Biochemist: The target is an EAL domain-containing protein from Vibrio, possibly just one domain of it: MKVTYNTVDDPVQELVEIDPDGWAFIKYDGFIFKGVYQPIFDRAGRIVAYEGLARITDMDGAVISPEEYLKPIRQNHKGLMLFFLITGKVHFINFSKFSSGSVSLFVNAPPCVFNTLGNISGAIEQLLIRLKMLGIPRESVVYEIMEDSNSEMSLMAQGIENLKQVNIRVALDDFGSMHCDMTRVKRHQVDIVKIDKTLIQNAEENKAQLLEVIEYCRSKNIKIVAEGIETHEQKAQMMKLGIDFFQGYFMGRPTPAKTIIPK

The starting nanobody, numbered sequentially like the target, is: DVQLVESGGGLVQAGGSLRLSCAASGFTFSRYYDYWGRQAPGKGREWVSGIYSQDGGTAYASSVKGRFTISRDNAKNTLYLQMNNLKPEDTALYYCARLVFLKYFKDKDYWGQGTQVTVSS

Modelled complex:
């Protein structure tokens, strides 16, 4: 078995810097990694979670989207794991400071993370230790599965089960995209499904698919997040369908942690 | 009947040193994470330092890094915290804890009662 984590001397921990306002960021390989946080709302309009999103710049200040950063390393599992460790560290530290204890944090995780959590001895223990060190309740953490292929689905199953055993929830991203359909929803046994904005933007044309996923999730007590809500009408349509949670620019944009707790 | 017992606390002047001990008994598990926490008056608990049983790796809170050293004597089943260059803000009840990892990804915390450290200016 190959060891993929330093159990105590975490290399990314030594990279953590704190800005003047008290928020964590990491410099690595010519880039600066910061976090922004997008609220997720329940049906009553209360914030129930934040999604941690990466904001990446080079040393000259040029913005690099997470998609642009990840594209050249898509086949590089070490690079993907490191990206996850860097961004997750930033998000967990900042969340530990701004969380009131009543909200959850969604952290994006590539498929290889779930393979590691299922098949590498000690990986779950290291996660639990890191949460303990930061005082983060494990029940507040949601790992959001990034796009996966059919070949990756079988490798992820044990990791998803291991997270379930320790009360860490898993969300499936991008339902309705090319990479996520009902097959993935049924296979992964997740706690949350996030519906892609393209399905929502064309809700009448996609009504059959929307009803299918909603009925399935209801039957399994799987919660649904409607992503990419841009208008009042889109939110109203999703409310009528019985959707549990809502996210999008109409509801709230991703913001730095300092705006959640003003300086 | 597991037990963690801290000792070594007391009153010390700023800039001084103390060494805390935590004697563990009754534990039969081979995979665990030992750590020190502290709680200052009117404040929440703060993790200070930890050491993992499997590889002996250590970690420190940024507020104590370079001043505190955690170690463990396996023969005595005793955890130590050497605290140097103490500051008034280090004043707190210091407690040791053991996070034990059980079969099937279950875990359990055990806590000592704590030992008081007071740093006078």
């Amino acid at each position: 078995m190959k060891v993929t984590y330093n159990t105590v001397d975490d290399p990314v921990q030594e990279l953590v810097e704190i800005d003047p306002d008290g928020w964590a960021f990491i410099k690595y390989d010519g880039f600066i990694f910061k976090g922004v946080y997008q609220p997720i709302f329940d049906r009553a309009g209360r914030i129930v979670a934040y999604e941690g999103l990466a904001r990446i710049t080079d040393m000259d200040g040029a913005v690099i989207s997470p998609e642009e950063y990840l594209k050249p390393i898509r086949q590089n599992h070490k690079g993907l794991m490191l990206f996850f460790l860097i961004t997750g560290k930033v998000h967990f530290i900042n969340f530990s400071k701004f969380s009131s204890g009543s909200v959850s944090l969604f952290v994006n995780a590539p498929p290889c993370v779930f393979n590691t959590l299922g098949n590498i001895s000690g990986a779950i223990e290291q996660l639990l230790i890191r949460l303990k060190m930061l005082g983060i309740p494990r029940e507040s953490v949601v790992y959001e599965i990034m796009e996966d292929s059919n070949s990756e689905m079988s490798l992820m199953a044990q990791g998803i089960e291991n997270l379930k055993q320790v009360n860490i929830r898993v969300a499936l991203d991008d339902f309705g995209s090319m990479h996520c359909d009902m097959t993935r929803v049924k296979r992964h046994q997740v706690d949350i499904v996030k519906i892609d904005k393209t399905l929502i933007q064309n809700a009448e044309e996609n009504k059959a698919q929307l009803l299918e996923v909603i009925e399935y999730c209801r039957s399994k007590n799987i919660k649904i997040v409607a992503e990419g809500i841009e208008t009042h009408e889109q939110k109203a349509q999703m409310m009528k369908l019985g959707i549990d949670f809502f996210q999008g620019y109409f509801m709230g944009r991703p913001t730095p942690a300092k705006t959640i707790i003003p300086k | 009947d597991v037990q963690l017992v801290e000792s070594g606390g007391g009153l010390v002047q700023a800039g001084g040193s103390l060494r805390l001990s935590c004697a563990a008994s009754g534990f039969t598990f081979s995979r665990y994470y030992d750590y020190w926490g502290r709680q200052a008056p009117g404040k929440g608990r703060e993790w200070v330092s930890g050491i993992y049983s499997q590889d002996g790796g250590t970690a420190y809170a940024s507020s104590v890094k370079g001043r505190f050293t955690i170690s463990r004597d396996n023969a005595k089943n005793t955890l130590y915290l050497q605290m140097n260059n103490l500051k008034p803000e280090d004043t707190a009840l210091y407690y040791c804890a053991r996070l034990v990892f059980l079969k099937y990804f279950k875990d359990k915390d055990y806590w000592g009662q704590g030992t008081q450290v007071t740093v006078s200016s």

Structural biologist: Every structure and outcome we discuss comes from prediction, and none has been measured.

Biochemist: What does the binder substitution Y35G, in CDR1, do?

Structural biologist: It ranks far lower than the start, which remains the parent, our best design so far. Tyr35 rests against the target's Lys132, whereas the glycine variant cannot be placed reliably. Removing the ring probably costs both packing surface and backbone rigidity.

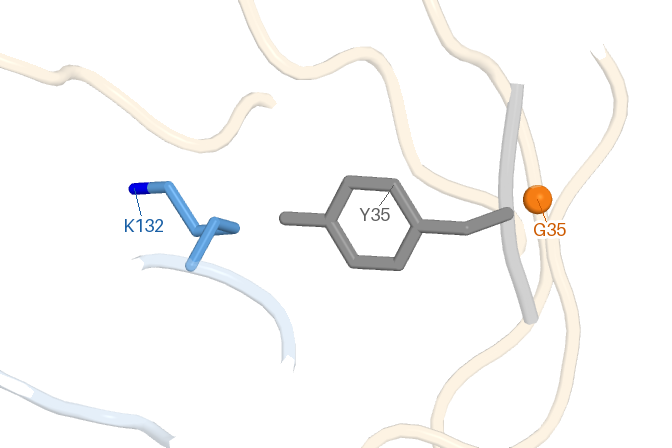
Y35G is overlaid on the parent's pose near target Lys132, with the old side chain gray, the new residue orange and the target blue. The close-ups each come from a single predicted structure, whose polar contacts are dashed; some don't hold up in repeat predictions, and the text doesn't count them.

Biochemist: And Y33N, in the same loop?

Structural biologist: Computed binding goes down sharply. The parent's Tyr33 lies against Ile129 on a target helix, and with asparagine no dependable pose emerges. A small polar amide is presumably a poor partner for that hydrophobic side chain.

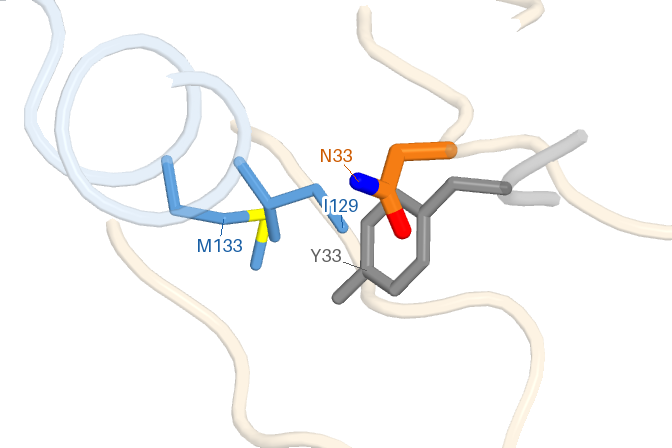
Y33N is shown with target Ile129 and Met133.

Biochemist: What about Y35P together with F105W in CDR3?

Structural biologist: That pair ranks far lower. In the parent, Tyr35 meets target Lys132 and Phe105 meets target Asn162; the variant's placement is uncertain. Proline could distort the backbone and tryptophan could be too bulky, but this step cannot separate them.

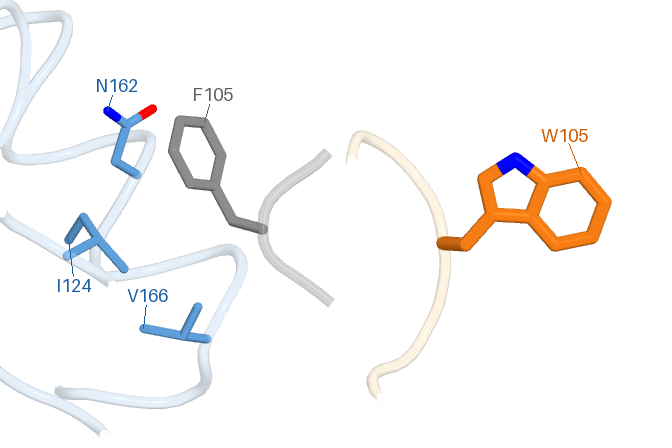
F105W is laid onto the parent's pose beside target Ile124, Asn162 and Val166.

Biochemist: How do G57S in CDR2 and L99E in CDR3 fare?

Structural biologist: By the model, the variant is much less likely to bind, and it has no convincing pose. Gly57 only grazes target Val8, and Leu99 has no consistent partner, so the contacts don't explain the loss. A charge replacing leucine may be costly, though either substitution could be responsible.

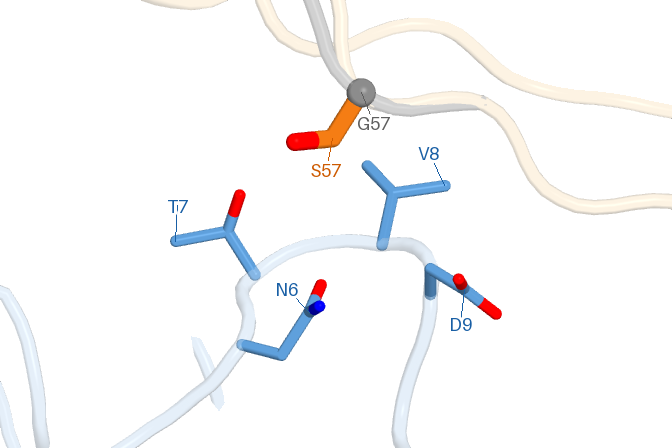
G57S is superimposed on the parent's pose near target Thr7, Val8 and Asp9.

Biochemist: What happens with F105L?

Structural biologist: It ranks higher and becomes the parent. Where phenylalanine meets the target's Asn162, leucine also reaches its Ile124 and Gln165. A smaller, branched side chain seems to fit this helical surface better than a flat ring.

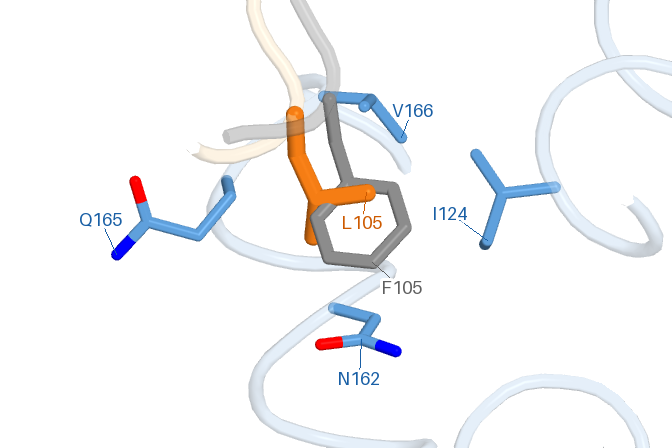
F105L is shown among target Ile124, Asn162, Gln165 and Val166.

Biochemist: With Leu105 in place, what do G57R and T58M in CDR2 do?

Structural biologist: Computed binding goes up, and both are carried forward. Arg57 packs against target Val8, which glycine merely brushes. Thr58 skims target Val8 and Asp9, while Met58 makes no lasting contact. Arginine's long reach is a plausible reason, but this step doesn't isolate it.

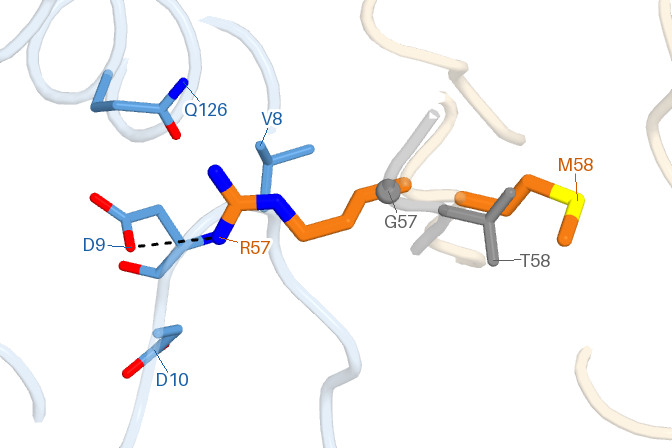
G57R and T58M appear with target Val8, Asp9, Asp10 and Gln126.

Biochemist: What about R57G combined with Y104G in CDR3?

Structural biologist: It ranks about level, so the parent stays. Position 57 goes back to grazing target Val8, and position 104 hardly reaches target Gln165 as either tyrosine or glycine. Both substitutions could be neutral, or their effects could cancel.

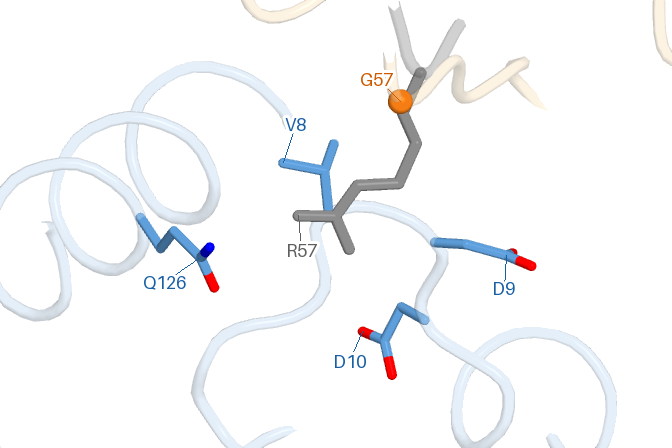
R57G is shown near target Val8, Asp9, Asp10 and Gln126.

Biochemist: And Y52F, in CDR2?

Structural biologist: Computed binding falls a long way. Tyr52 hydrogen-bonds to the target's Glu125 and lies against its Val8 and Ile129. Phe52 holds none of these contacts, and binder Phe101 also loses target Leu128. Only a hydroxyl is removed, which suggests that its hydrogen bond holds the ring in place and supports nearby packing.

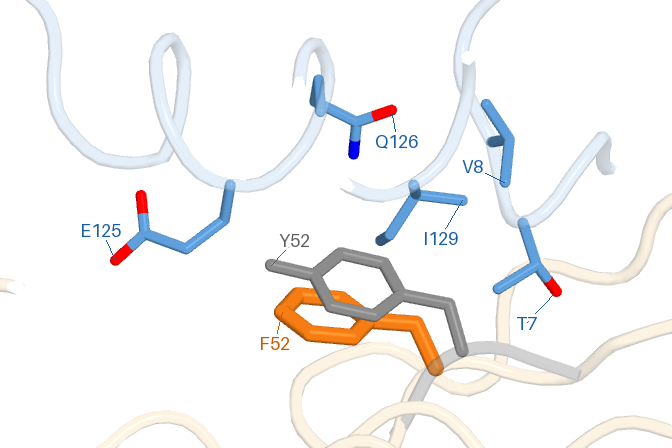
Y52F appears with target Val8, Glu125, Gln126 and Ile129.

Biochemist: How does R31Y in CDR1 do alongside R57G?

Structural biologist: The design ranks far lower, with no trustworthy pose. In the parent, Arg31 forms a salt bridge with target Glu125, and Arg57 leans on target Val8. Neutral tyrosine cannot supply that charge pair. Since R57G is tolerated alongside Y104G, I suspect R31Y, though it is not tested alone.

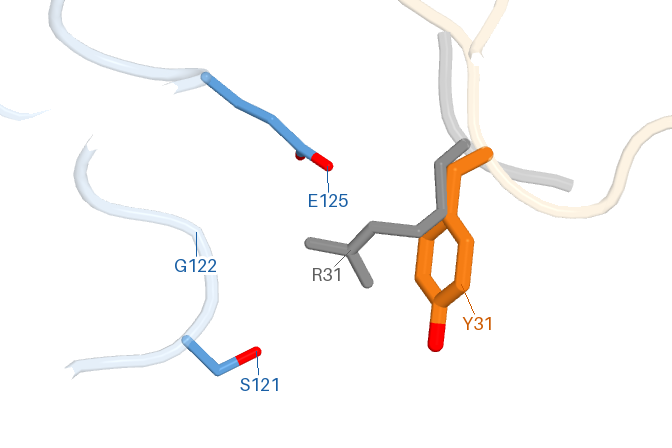
R31Y is overlaid on the parent's pose by target Ser121, Gly122 and Glu125.

Biochemist: What does Y52W give?

Structural biologist: This variant is less likely to bind, by the model. Trp52 keeps tyrosine's contact with target Ile129, but loses target Val8 and the hydrogen bond to target Glu125. That remaining packing may be why the drop is smaller than with phenylalanine.

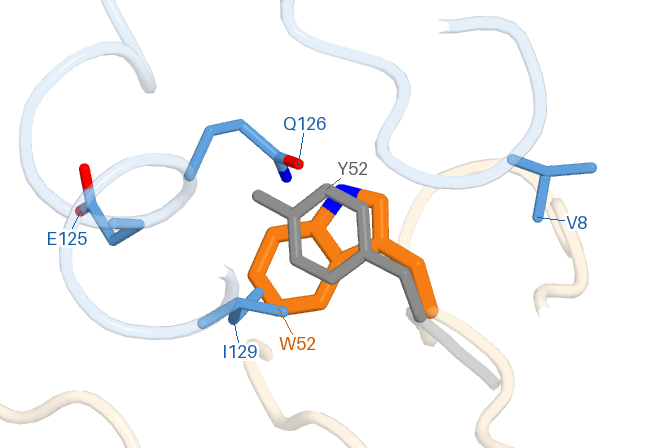
Y52W is shown with target Val8, Glu125, Gln126 and Ile129.

Biochemist: And Y104G by itself?

Structural biologist: It ranks higher and is the new parent. Position 104 still only brushes target Gln165, but the binder shifts: its Tyr33 and Tyr35 gain packing against target Met133, and its Arg57 hydrogen-bonds to target Gln126. Glycine may let CDR3 relax so that the other loops seat better. The earlier pairing with R57G differs only at position 57 and brings no gain, so Arg57 appears to help here.

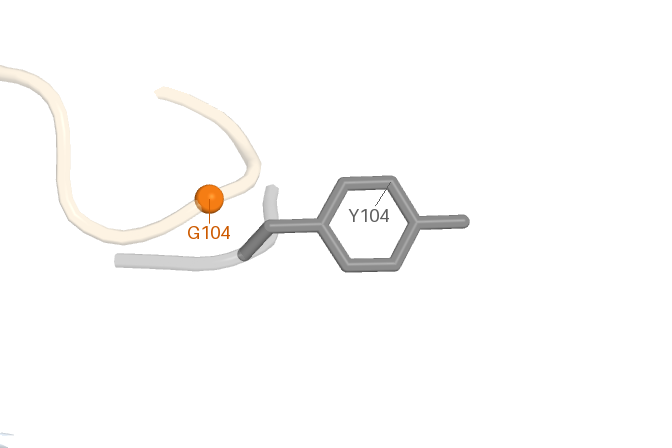
Y104G is shown with no target residue close enough to draw.

Biochemist: From that parent, what do Y33W and Y35W do?

Structural biologist: Computed binding drops steeply. Trp33 keeps the target's Ile129 and Met133 and adds its Val8, while Trp35 trades target Met133 for Lys132. Binder Arg57 gains a salt bridge to target Asp9, and binder Tyr52 loses target Gln126. These exchanges don't account for so large a fall, though two bigger rings may crowd the interface.

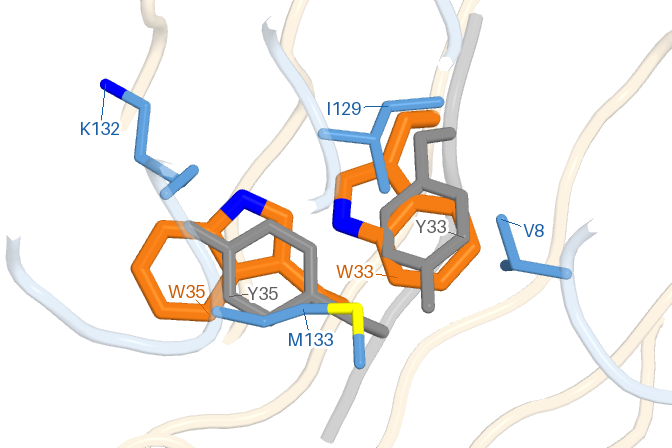
Y33W and Y35W appear beside target Val8, Ile129, Lys132 and Met133.

Biochemist: What about Y52R with D55F, both in CDR2?

Structural biologist: Together they rank lower. Like tyrosine, Arg52 engages the target's Glu125, Gln126 and Ile129, now with a salt bridge to the first and a hydrogen bond to the second. It adds target Val8 and a hydrogen bond to the target's Thr7 backbone. Position 55 scarcely meets Val8 either way. As the pose moves, binder Arg57 swaps target Gln126 for a salt bridge with target Asp9, and binder Tyr33 and Tyr35 leave target Met133. That lost packing may outweigh the new polar contacts, but neither substitution can be singled out.

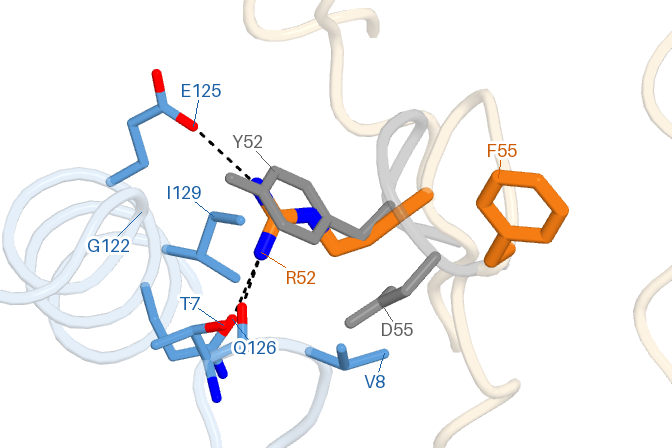
Y52R and D55F are shown with target Thr7, Val8, Glu125, Gln126 and Ile129.

Biochemist: How do G104S and L105Q in CDR3 fare?

Structural biologist: The model makes this design far less likely to bind and cannot settle on a pose. The parent's Gly104 skims target Gln165, while its Leu105 nestles against target Asn162, Gln165 and Val166. Polar glutamine may suit that patch poorly, serine may restrict the loop, or both.

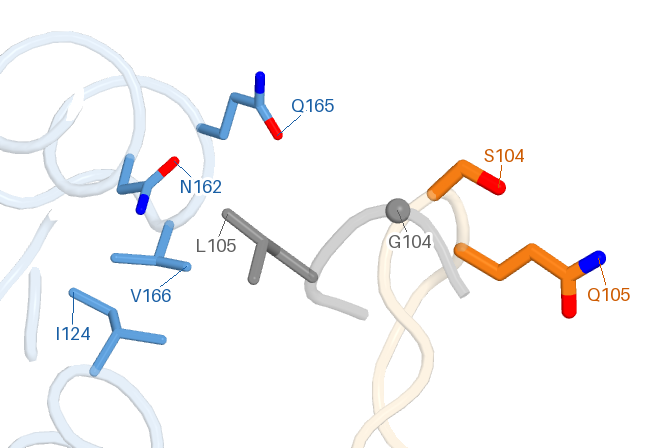
G104S and L105Q are laid onto the parent's pose near target Ile124, Asn162, Gln165 and Val166.

Biochemist: And Y35L in CDR1 with D107M in CDR3?

Structural biologist: That combination ranks far lower. Leu35 retains tyrosine's contact with target Met133, but Met107 lies against target Lys132 instead of forming aspartate's salt bridge with target Arg138. The binder shifts, and its Leu99 gains target Ile129, while its Tyr33, Tyr52 and Phe101 lose target Met133, Glu125 and Leu128, respectively. Losing the charge pair may release an anchor, although the smaller side chain at 35 could also contribute.

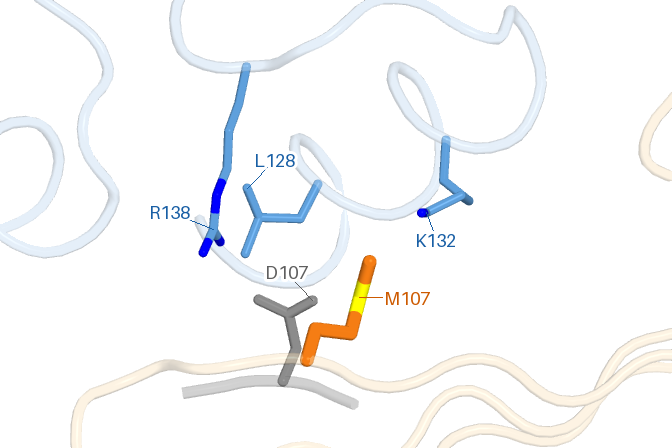
D107M appears with target Leu128, Lys132 and Arg138.

Biochemist: Which design ranks highest overall?

Structural biologist: The one carrying G57R, T58M, Y104G and F105L, which ranks far higher than the start and has a confidently predicted interface: DVQLVESGGGLVQAGGSLRLSCAASGFTFSRYYDYWGRQAPGKGREWVSGIYSQDGRMAYASSVKGRFTISRDNAKNTLYLQMNNLKPEDTALYYCARLVFLKGLKDKDYWGQGTQVTVSS

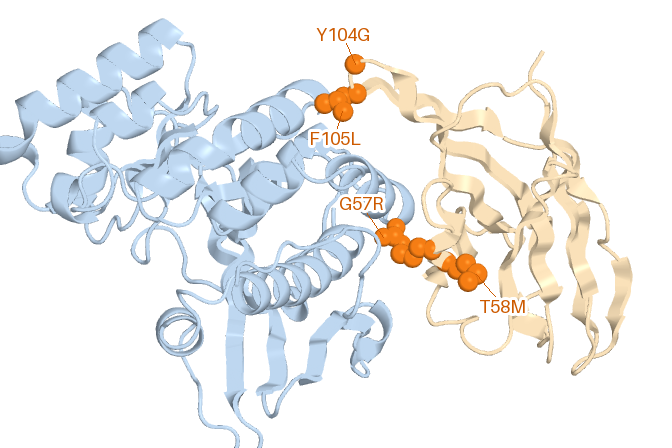
The whole final complex shows the target in pale blue and the binder in pale orange, with side chains that differ from the start as orange spheres.

Biochemist: So what does this target want from a binder?

Structural biologist: The predictions favor aromatic packing on the target's helical Leu128, Ile129 and Met133, supplied by binder Tyr33, Tyr35, Tyr52, Phe101 and framework Trp47. Complementary charges surround that patch: binder Arg31, Lys65, Asp107 and Asp109 pair with target Glu125, Glu14, Arg138 and Lys132, respectively. On the binder, they also favor tyrosine at 52 for its hydroxyl, a long arginine at 57, glycine at 104 and a compact hydrophobic leucine at 105.

They disfavor stripping the rings from 33 or 35 and putting other aromatics at 52. Paired substitutions also argue, less directly, against enlarging both 33 and 35, removing the charge at 31 or 107, and making 99 or 105 polar. Extra contacts at one position are no guarantee of a higher rank when packing elsewhere is lost.